Client: The target is a DUF86 domain-containing protein from Cyanophyceae.

Target sequence: MQSREIHYLLDMLNAAKLARDFASGIEWEDFEADLMRQAAITREIEIIGKAARRISEESQAEVPDIPWHQIIGMRNRIVHEYDRLNLATI

Starting minibinder: MAEELRRMFESAESPAEFLLRFLMDYRNNPDEAREAAEEVIEESEDEDSDEAEFFRAALFIADLLNGDGAERALERLIARLEQ

Backbone model:
């Protein structure tokens, strides 16, 4: 049986691909004015961090190059900032 | 380079806004952005500082979005779990 963790890892990869697509071909000056695109990319980054939190410490130890705690911490900071906007998803 | 990046981090109104700016800088000049962020991390007196932790995560996210080493690291873990 495949681990549920494989599902979360795929969520991270897919969210990253979407964020890359959303940022494609745009410069900061235009991006700064595009609040919908900013929100879309931020949402995908939140998904990456949410999925990373679901990965067990045992699995995290298999690839210690990944800064698991820092990724989770960054998502927590972003989620707290947007809590009043009710952007969090589960 | 690191001094400029640190100033931007300190002046940003939100962590999300700064992260998005860093990701765009990284896309445009990945080697320079990586070097600057790594210098900030190395100069931190406390390796658990908010600044150091933020830039470690930001580098991973930036690498992942560019399809660099971070993507391969996740693929390695998937492969190990499939065994």
């Amino acid at each position: 049986m495949q681990s549920r963790e494989i599902h979360y890892l795929l969520d991270m990869l897919n969210a990253a691909k979407l964020a890359r697509d959303f940022a494609s071909g745009i410069e900061w000056e235009d991006f700064e004015a595009d609040l919908m695109r900013q929100a879309a990319i931020t949402r995908e980054i939140e998904i990456i961090g949410k999925a990373a939190r679901r990965i067990s410490e045992e699995s995290q130890a298999e690839v210690p190059d990944i800064p698991w705690h820092q990724i989770i911490g960054m998502r927590n900071r972003i989620v707290h900032e947007y809590d009043r906007l009710n952007l969090a998803t589960i | 380079m690191a001094e400029e990046l640190r100033r931007m981090f300190e002046s940003a109104e939100s962590p999300a806004e700064f992260l998005l700016r860093f990701l765009m800088d990284y896309r445009n000049n990945p080697d320079e952005a990586r070097e600057a962020a790594e210098e900030v991390i190395e100069e931190s007196e406390d390796e658990d500082s908010d600044e150091a932790e933020f830039f470690r995560a930001a580098l991973f996210i930036a690498d992942l979005l560019n399809g660099d080493g971070a993507e391969r690291a996740l693929e390695r873990l998937i492969a190990r779990l499939e065994q």

Consultant: All structures and binding effects discussed here are inferred by computation, not observed in experiments.

Client: The first round changes the binder's E to A at position 71 and L to Y at position 74. What happens?

Consultant: The pair is predicted to be deleterious. A71 gives up faint contacts with target L13 and K17. Y74 hydrogen-bonds to the backbone of target L9 but leaves M12, while binder A73 and L77 lose contacts. The ring may crowd its neighbours, so the starting design remains our template, the best so far.

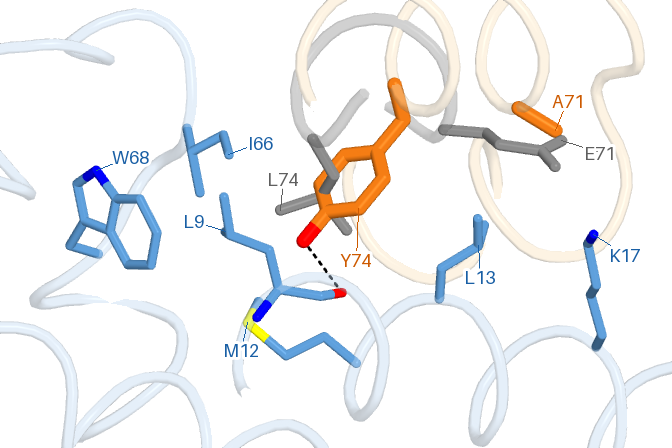
Positions 71 (E to A) and 74 (L to Y) near target L9, M12, L13, K17 and I66, with old side chains gray, new ones orange and target residues blue. These views use one predicted model apiece and draw its polar contacts as dashes; the discussion ignores those that don't recur across predictions.

Client: What about L to H at position 19, with E to D at position 71?

Consultant: That scores below the template. Binder L19 lies against target I45 and M74, whereas histidine keeps only M74. Position 71 is peripheral either way, so a polar ring on this greasy patch is the likelier problem.

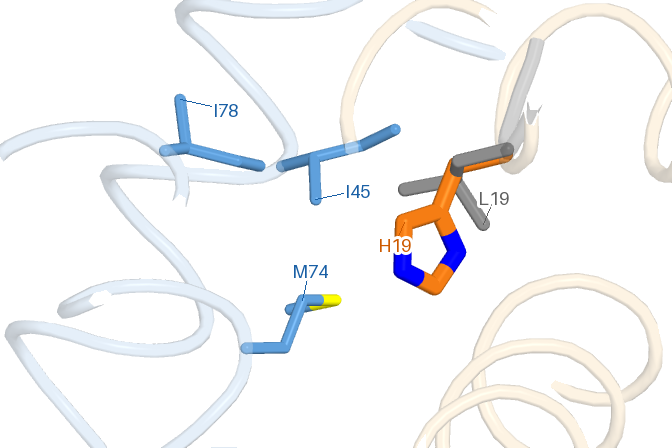
L to H at position 19, beside target I45, M74 and I78.

Client: And A to L at position 57, with F to M at position 60?

Consultant: These are expected to reduce affinity sharply. Both keep their target partners: Q70, I71 and M74 for position 57, and I66, P67 and I71 for position 60. The contacts explain little, though leucine may be too large or methionine a poor replacement for a flat ring.

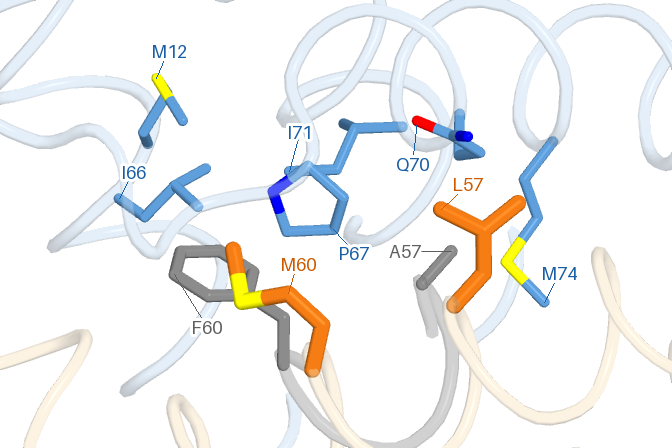
Positions 57 (A to L) and 60 (F to M), with target I66, P67, Q70, I71 and M74.

Client: How do L to W at position 65 and G to Y at position 67 fare?

Consultant: The variant is far less likely to bind, by the model. W65 reaches target A23 and I41 but loses A16 and the backbone hydrogen bond to R20. Y67 makes its own bond to R20. The tryptophan may be oversized, or the binder's loop may need glycine's flexibility.

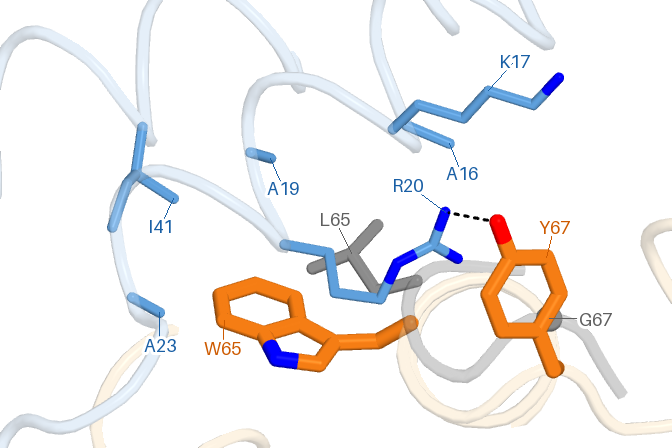
Positions 65 (L to W) and 67 (G to Y), near target A16, A19, R20, A23 and I41.

Client: Next, F to Q at position 9 and L to M at position 77?

Consultant: They are predicted to be neutral, so the template stays. Binder F9 only grazes the target. M77 retains leucine's contacts with target L9, S59, V63 and W68, dropping E62, which suggests that this pocket accepts a flexible hydrophobic chain.

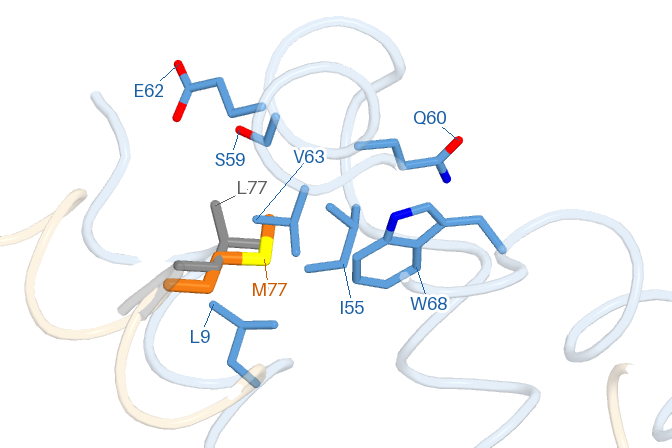
L to M at position 77, among target L9, S59, E62, V63 and W68.

Client: What of L to N at position 65 and A to R at position 73?

Consultant: Together they are predicted to destabilize the complex. N65 keeps the backbone bond to target R20 but loses A19. R73 trades packing against target I66 for a salt bridge to D65. The charge pair may not repay the lost nonpolar contact.

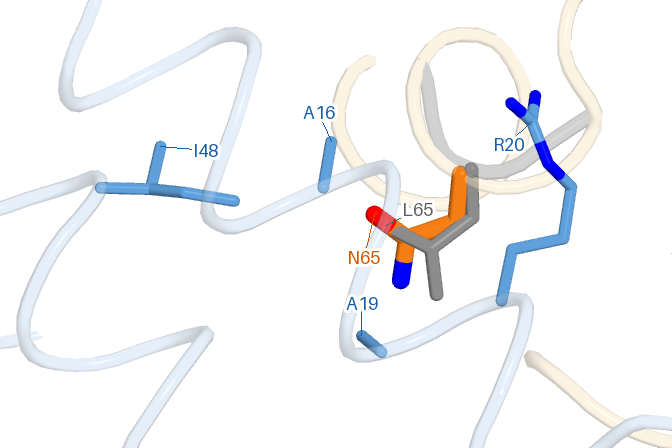
L to N at position 65, with target A16, A19 and R20.

Client: Then A to W at position 58 and L to Y at position 81?

Consultant: This variant scores below the template. W58 presses against target M74, which alanine only brushes, and Y81 keeps target I6 while hydrogen-bonding to S59. However, binder F54 loses M74, and L74 and L77 also shed contacts. The added bulk may displace existing packing.

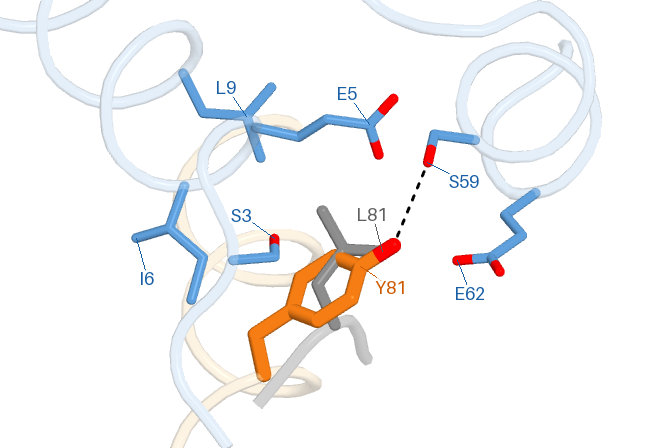
L to Y at position 81, near target I6, L9 and S59.

Client: How about R to Y at position 21 and F to E at position 60?

Consultant: The pair is predicted to be strongly deleterious. Y21 rests on target W28 just as arginine does. E60 loses target I66 and I71, so replacing an aromatic ring with a charge on this hydrophobic patch is the likelier cause.

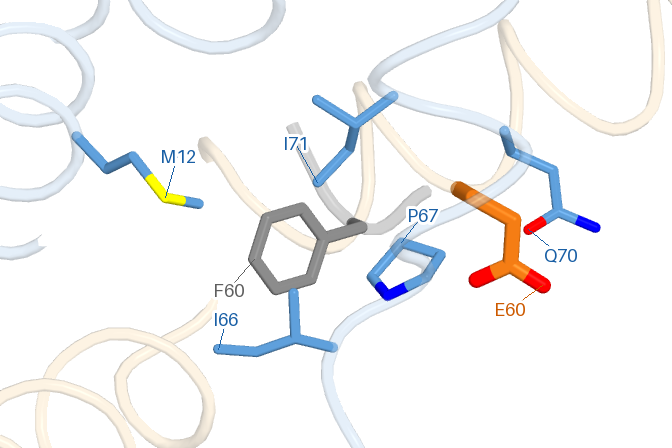
F to E at position 60, beside target I66, P67, Q70 and I71.

Client: And L to Y at position 20, with R to L at position 27?

Consultant: Affinity is expected to stay about the same. Y20 keeps target F31, Q38 and I41, adds W28, and hydrogen-bonds to T42 and the Q38 backbone. L27 touches target A23 but forfeits arginine's bonds to the A23 and I26 backbone. The effects may cancel, or both may be small.

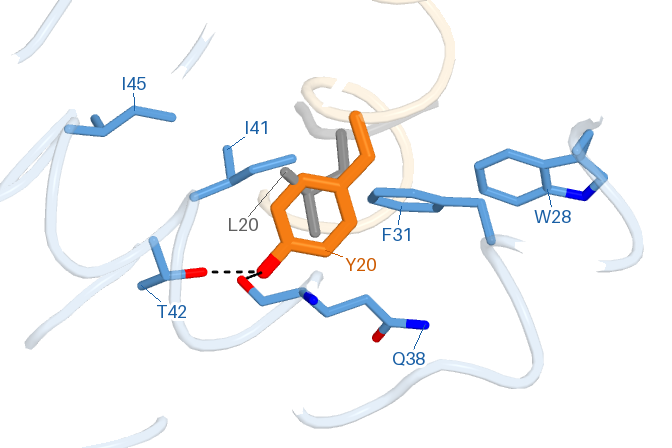
L to Y at position 20, among target W28, F31, Q38, I41 and T42.

Client: What follows from R to D at position 27 and L to T at position 77?

Consultant: The design scores far below the template. D27 cannot donate arginine's hydrogen bonds. T77 picks up target M1 but loses S59, E62 and W68, and binder R80 loses its salt bridge to E62. Threonine is probably too short and polar for this pocket, though either substitution could contribute.

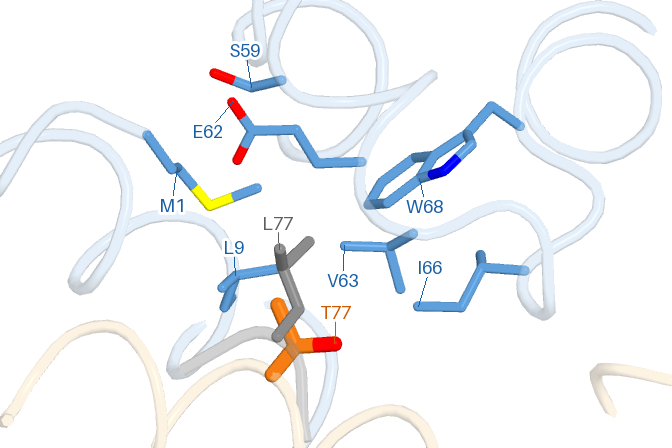
L to T at position 77, with target M1, L9, S59, E62, V63 and W68.

Client: Next, A to L at position 16 and L to I at position 65?

Consultant: These are expected to enhance affinity, and both enter the template. Alanine 16 has no steady target contact, whereas leucine reaches target T42 and I78. I65 preserves the contacts with target A16 and A19 and the backbone bond to R20, and now also packs against R20. Extra nonpolar coverage plausibly helps, but the credit cannot be divided.

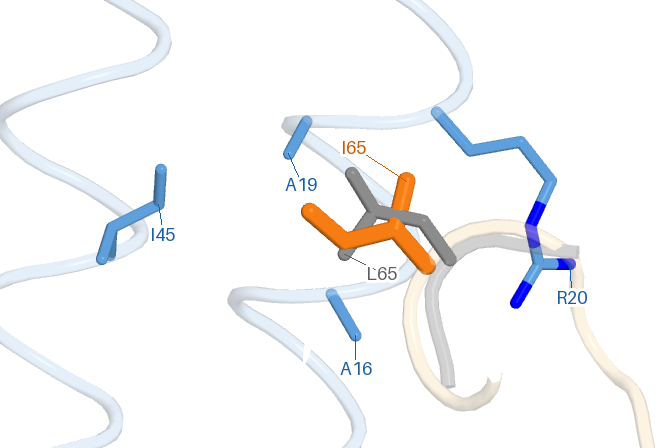
L to I at position 65, beside target A16, A19, R20 and I45.

Client: What about F to I at position 60 and I to F at position 65?

Consultant: That is less likely to bind than the new template, by the model. I60 keeps phenylalanine's partners. F65 extends to target I45 and I48 but stops packing against R20, while binder L64 loses I48. The ring may compete with its neighbour, or position 60 may miss its own ring.

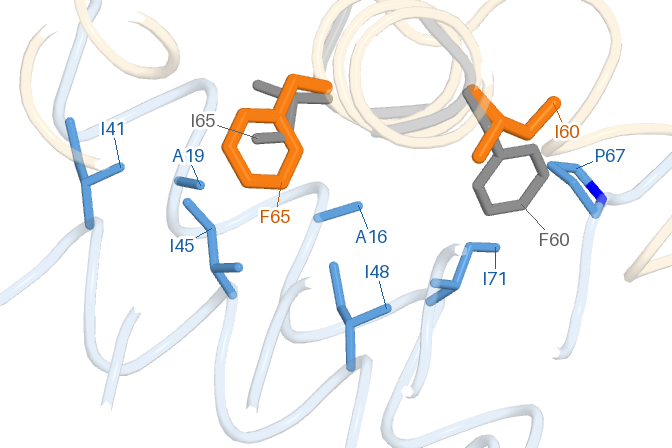
Positions 65 (I to F) and 60 (F to I), with target A16, A19, I45, I48, P67 and I71.

Client: And R to E at position 27, with L to E at position 64?

Consultant: They are predicted to destabilize the complex severely, and no reliable binding arrangement emerges. In the template, binder R27 forms a salt bridge with target E27, and L64 sits against target A16 and I48. Charge repulsion at the first site or a buried charge at the second could be responsible.

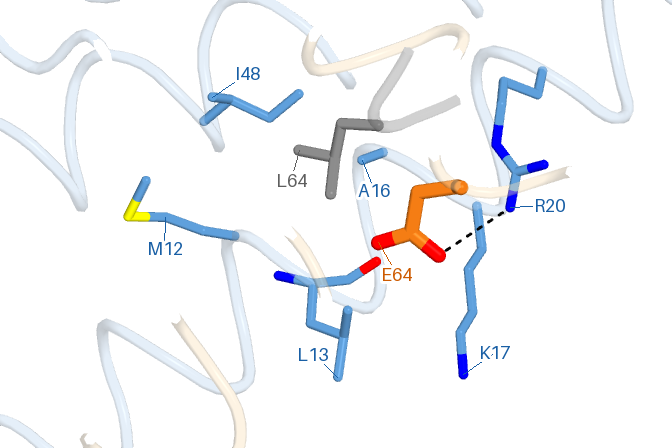
L to E at position 64, with target M12, L13, A16, R20 and I48.

Client: How do L to H at position 64 and L to Y at position 81 do?

Consultant: They score far below the template, again without a trustworthy placement of the binder. The leucines they replace cover target A16 and I48, and Q2 and I6, respectively. Y81 appears in a milder loss earlier, which casts suspicion on polar H64 without isolating it.

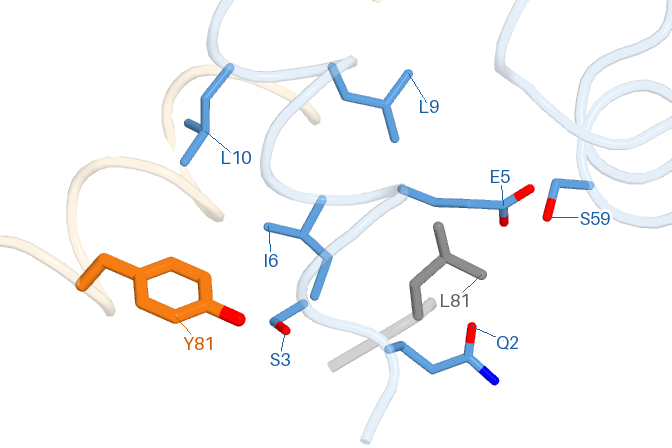
L to Y at position 81, overlaid on the template's pose, near target Q2, I6, L9 and S59.

Client: Then L to I at position 20 and M to N at position 24?

Consultant: A large reduction in affinity is expected. I20 keeps target F31, trading Q38 for W28 and I41. N24 hydrogen-bonds to the backbone of target I26 but abandons methionine's packing against I26, E27, W28 and F31. Losing that cover over the aromatic patch seems the larger cost.

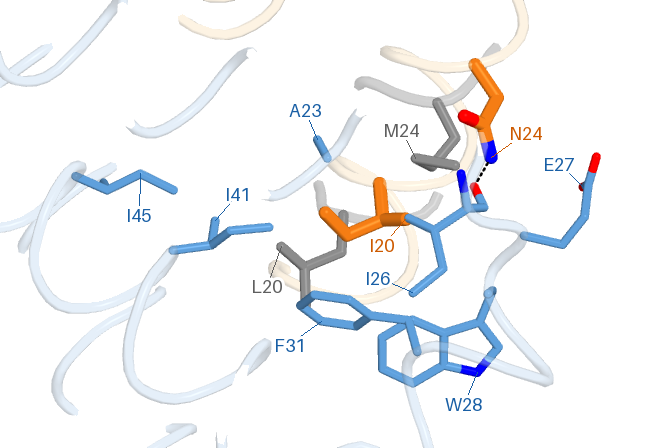
Positions 20 (L to I) and 24 (M to N), with target I26, E27, W28, F31 and I41.

Client: What of R to L at position 27 and L to V at position 74?

Consultant: The pair is predicted to be neutral and is not kept. L27 loses arginine's hydrogen bonds and salt bridge, so those appear dispensable. V74 keeps target L13 and exchanges M12 and I66 for L9, suggesting that a smaller aliphatic group suffices.

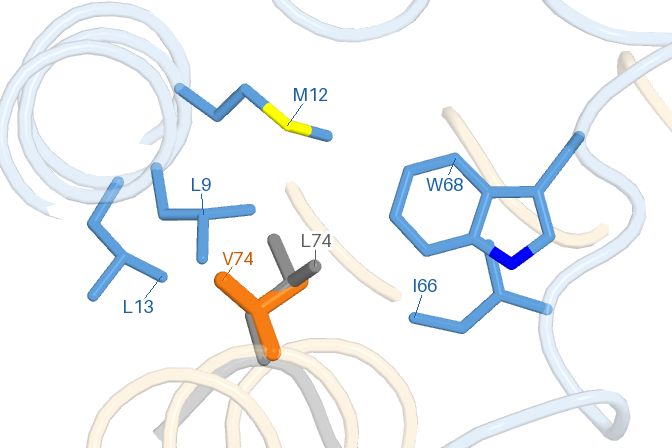
L to V at position 74, near target L9, M12, L13 and I66.

Client: And L to I at position 19, with L to V at position 81?

Consultant: This scores about level with the template, which stays. I19 keeps target M74 but loses I45 and I78. V81 holds target I6, swapping Q2 for M1 and S3. Since I19 loses I45 too, histidine's earlier trouble may lie more in its polarity than in that missing contact.

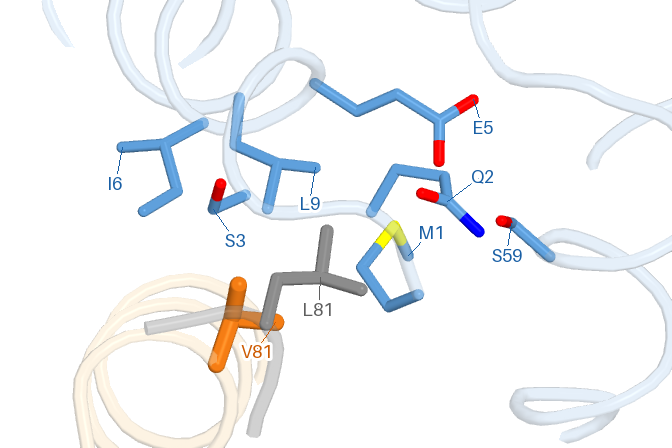
L to V at position 81, with target M1, Q2, S3 and I6.

Client: How about L to K at position 19 and L to I at position 77?

Consultant: The variant is much less likely to bind, by the model. K19 retains only target M74 and brings a charge to a nonpolar patch. I77 holds target V63 but loses L9, E62 and W68. Like threonine, isoleucine branches near the backbone, which may suit this pocket poorly.

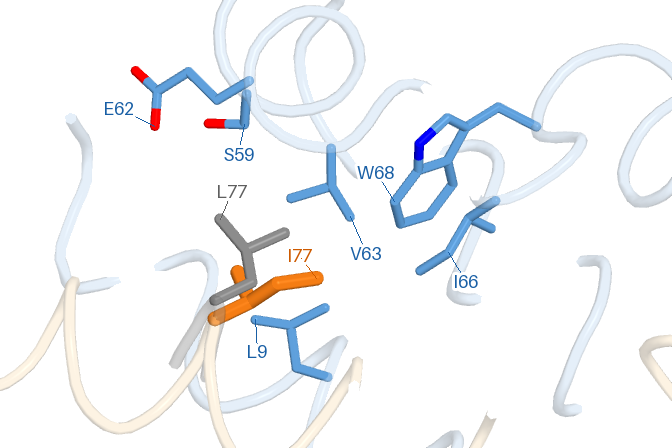
L to I at position 77, among target L9, E62, V63 and W68.

Client: What happens with M to L at position 24 and N to R at position 66?

Consultant: They are predicted to be beneficial, and both join the template. L24 keeps target E27, W28 and F31 while releasing I26, and binder E17 now touches W28. R66, like asparagine, only skims target R20. Leucine may fit the aromatic patch more snugly, but the contacts do not settle the cause.

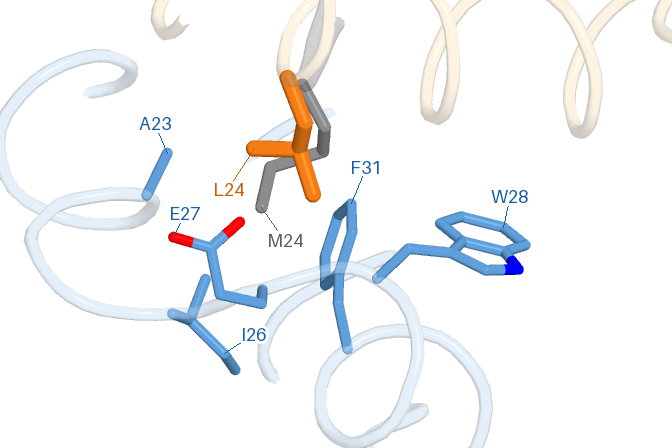
M to L at position 24, beside target I26, E27, W28 and F31.

Client: Which design is best overall?

Consultant: This last template, which scores far above the start and has a confidently predicted interface. It carries A to L at position 16, M to L at position 24, L to I at position 65 and N to R at position 66.

Final sequence: MAEELRRMFESAESPLEFLLRFLLDYRNNPDEAREAAEEVIEESEDEDSDEAEFFRAALFIADLIRGDGAERALERLIARLEQ

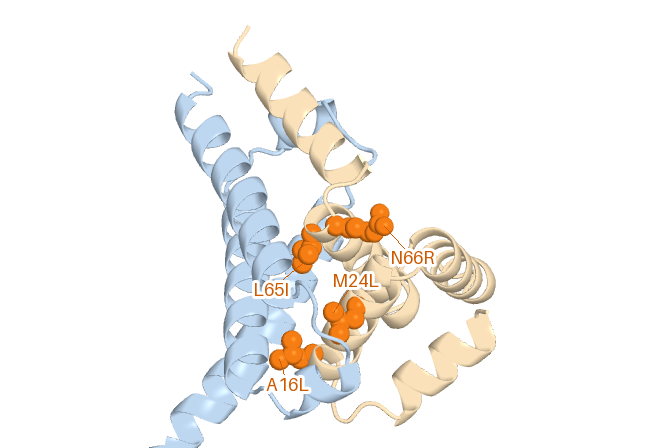
The final complex, with the target pale blue, the binder pale orange and side chains that differ from the start as orange spheres.

Client: What does this target want from a binder?

Consultant: The predictions favor broad nonpolar packing from three binder helices, although paired substitutions make each positional preference an inference.

On the second helix, they favor leucine at 16 against target T42 and I78, leucine or isoleucine at 19 against M74, and leucine at 24 over W28 and F31. Position 20 accepts leucine or tyrosine, and 27 arginine or leucine.

On the fourth, they favor small alanine at 57, phenylalanine at 60 against target I66, P67 and I71, leucine at 64 against A16 and I48, and isoleucine at 65 beside A19 and R20.

On the fifth, they favor leucine or valine at 74 and 81, facing target L13 and I6 respectively, and leucine or methionine at 77 against L9, V63 and W68.

They disfavor polar or charged side chains at 19, 24, 60, 64 and 65, acids at 27, threonine or isoleucine at 77, and large rings at 58, 65, 74 and 81. New hydrogen bonds or salt bridges do not appear to compensate for disturbed hydrophobic packing.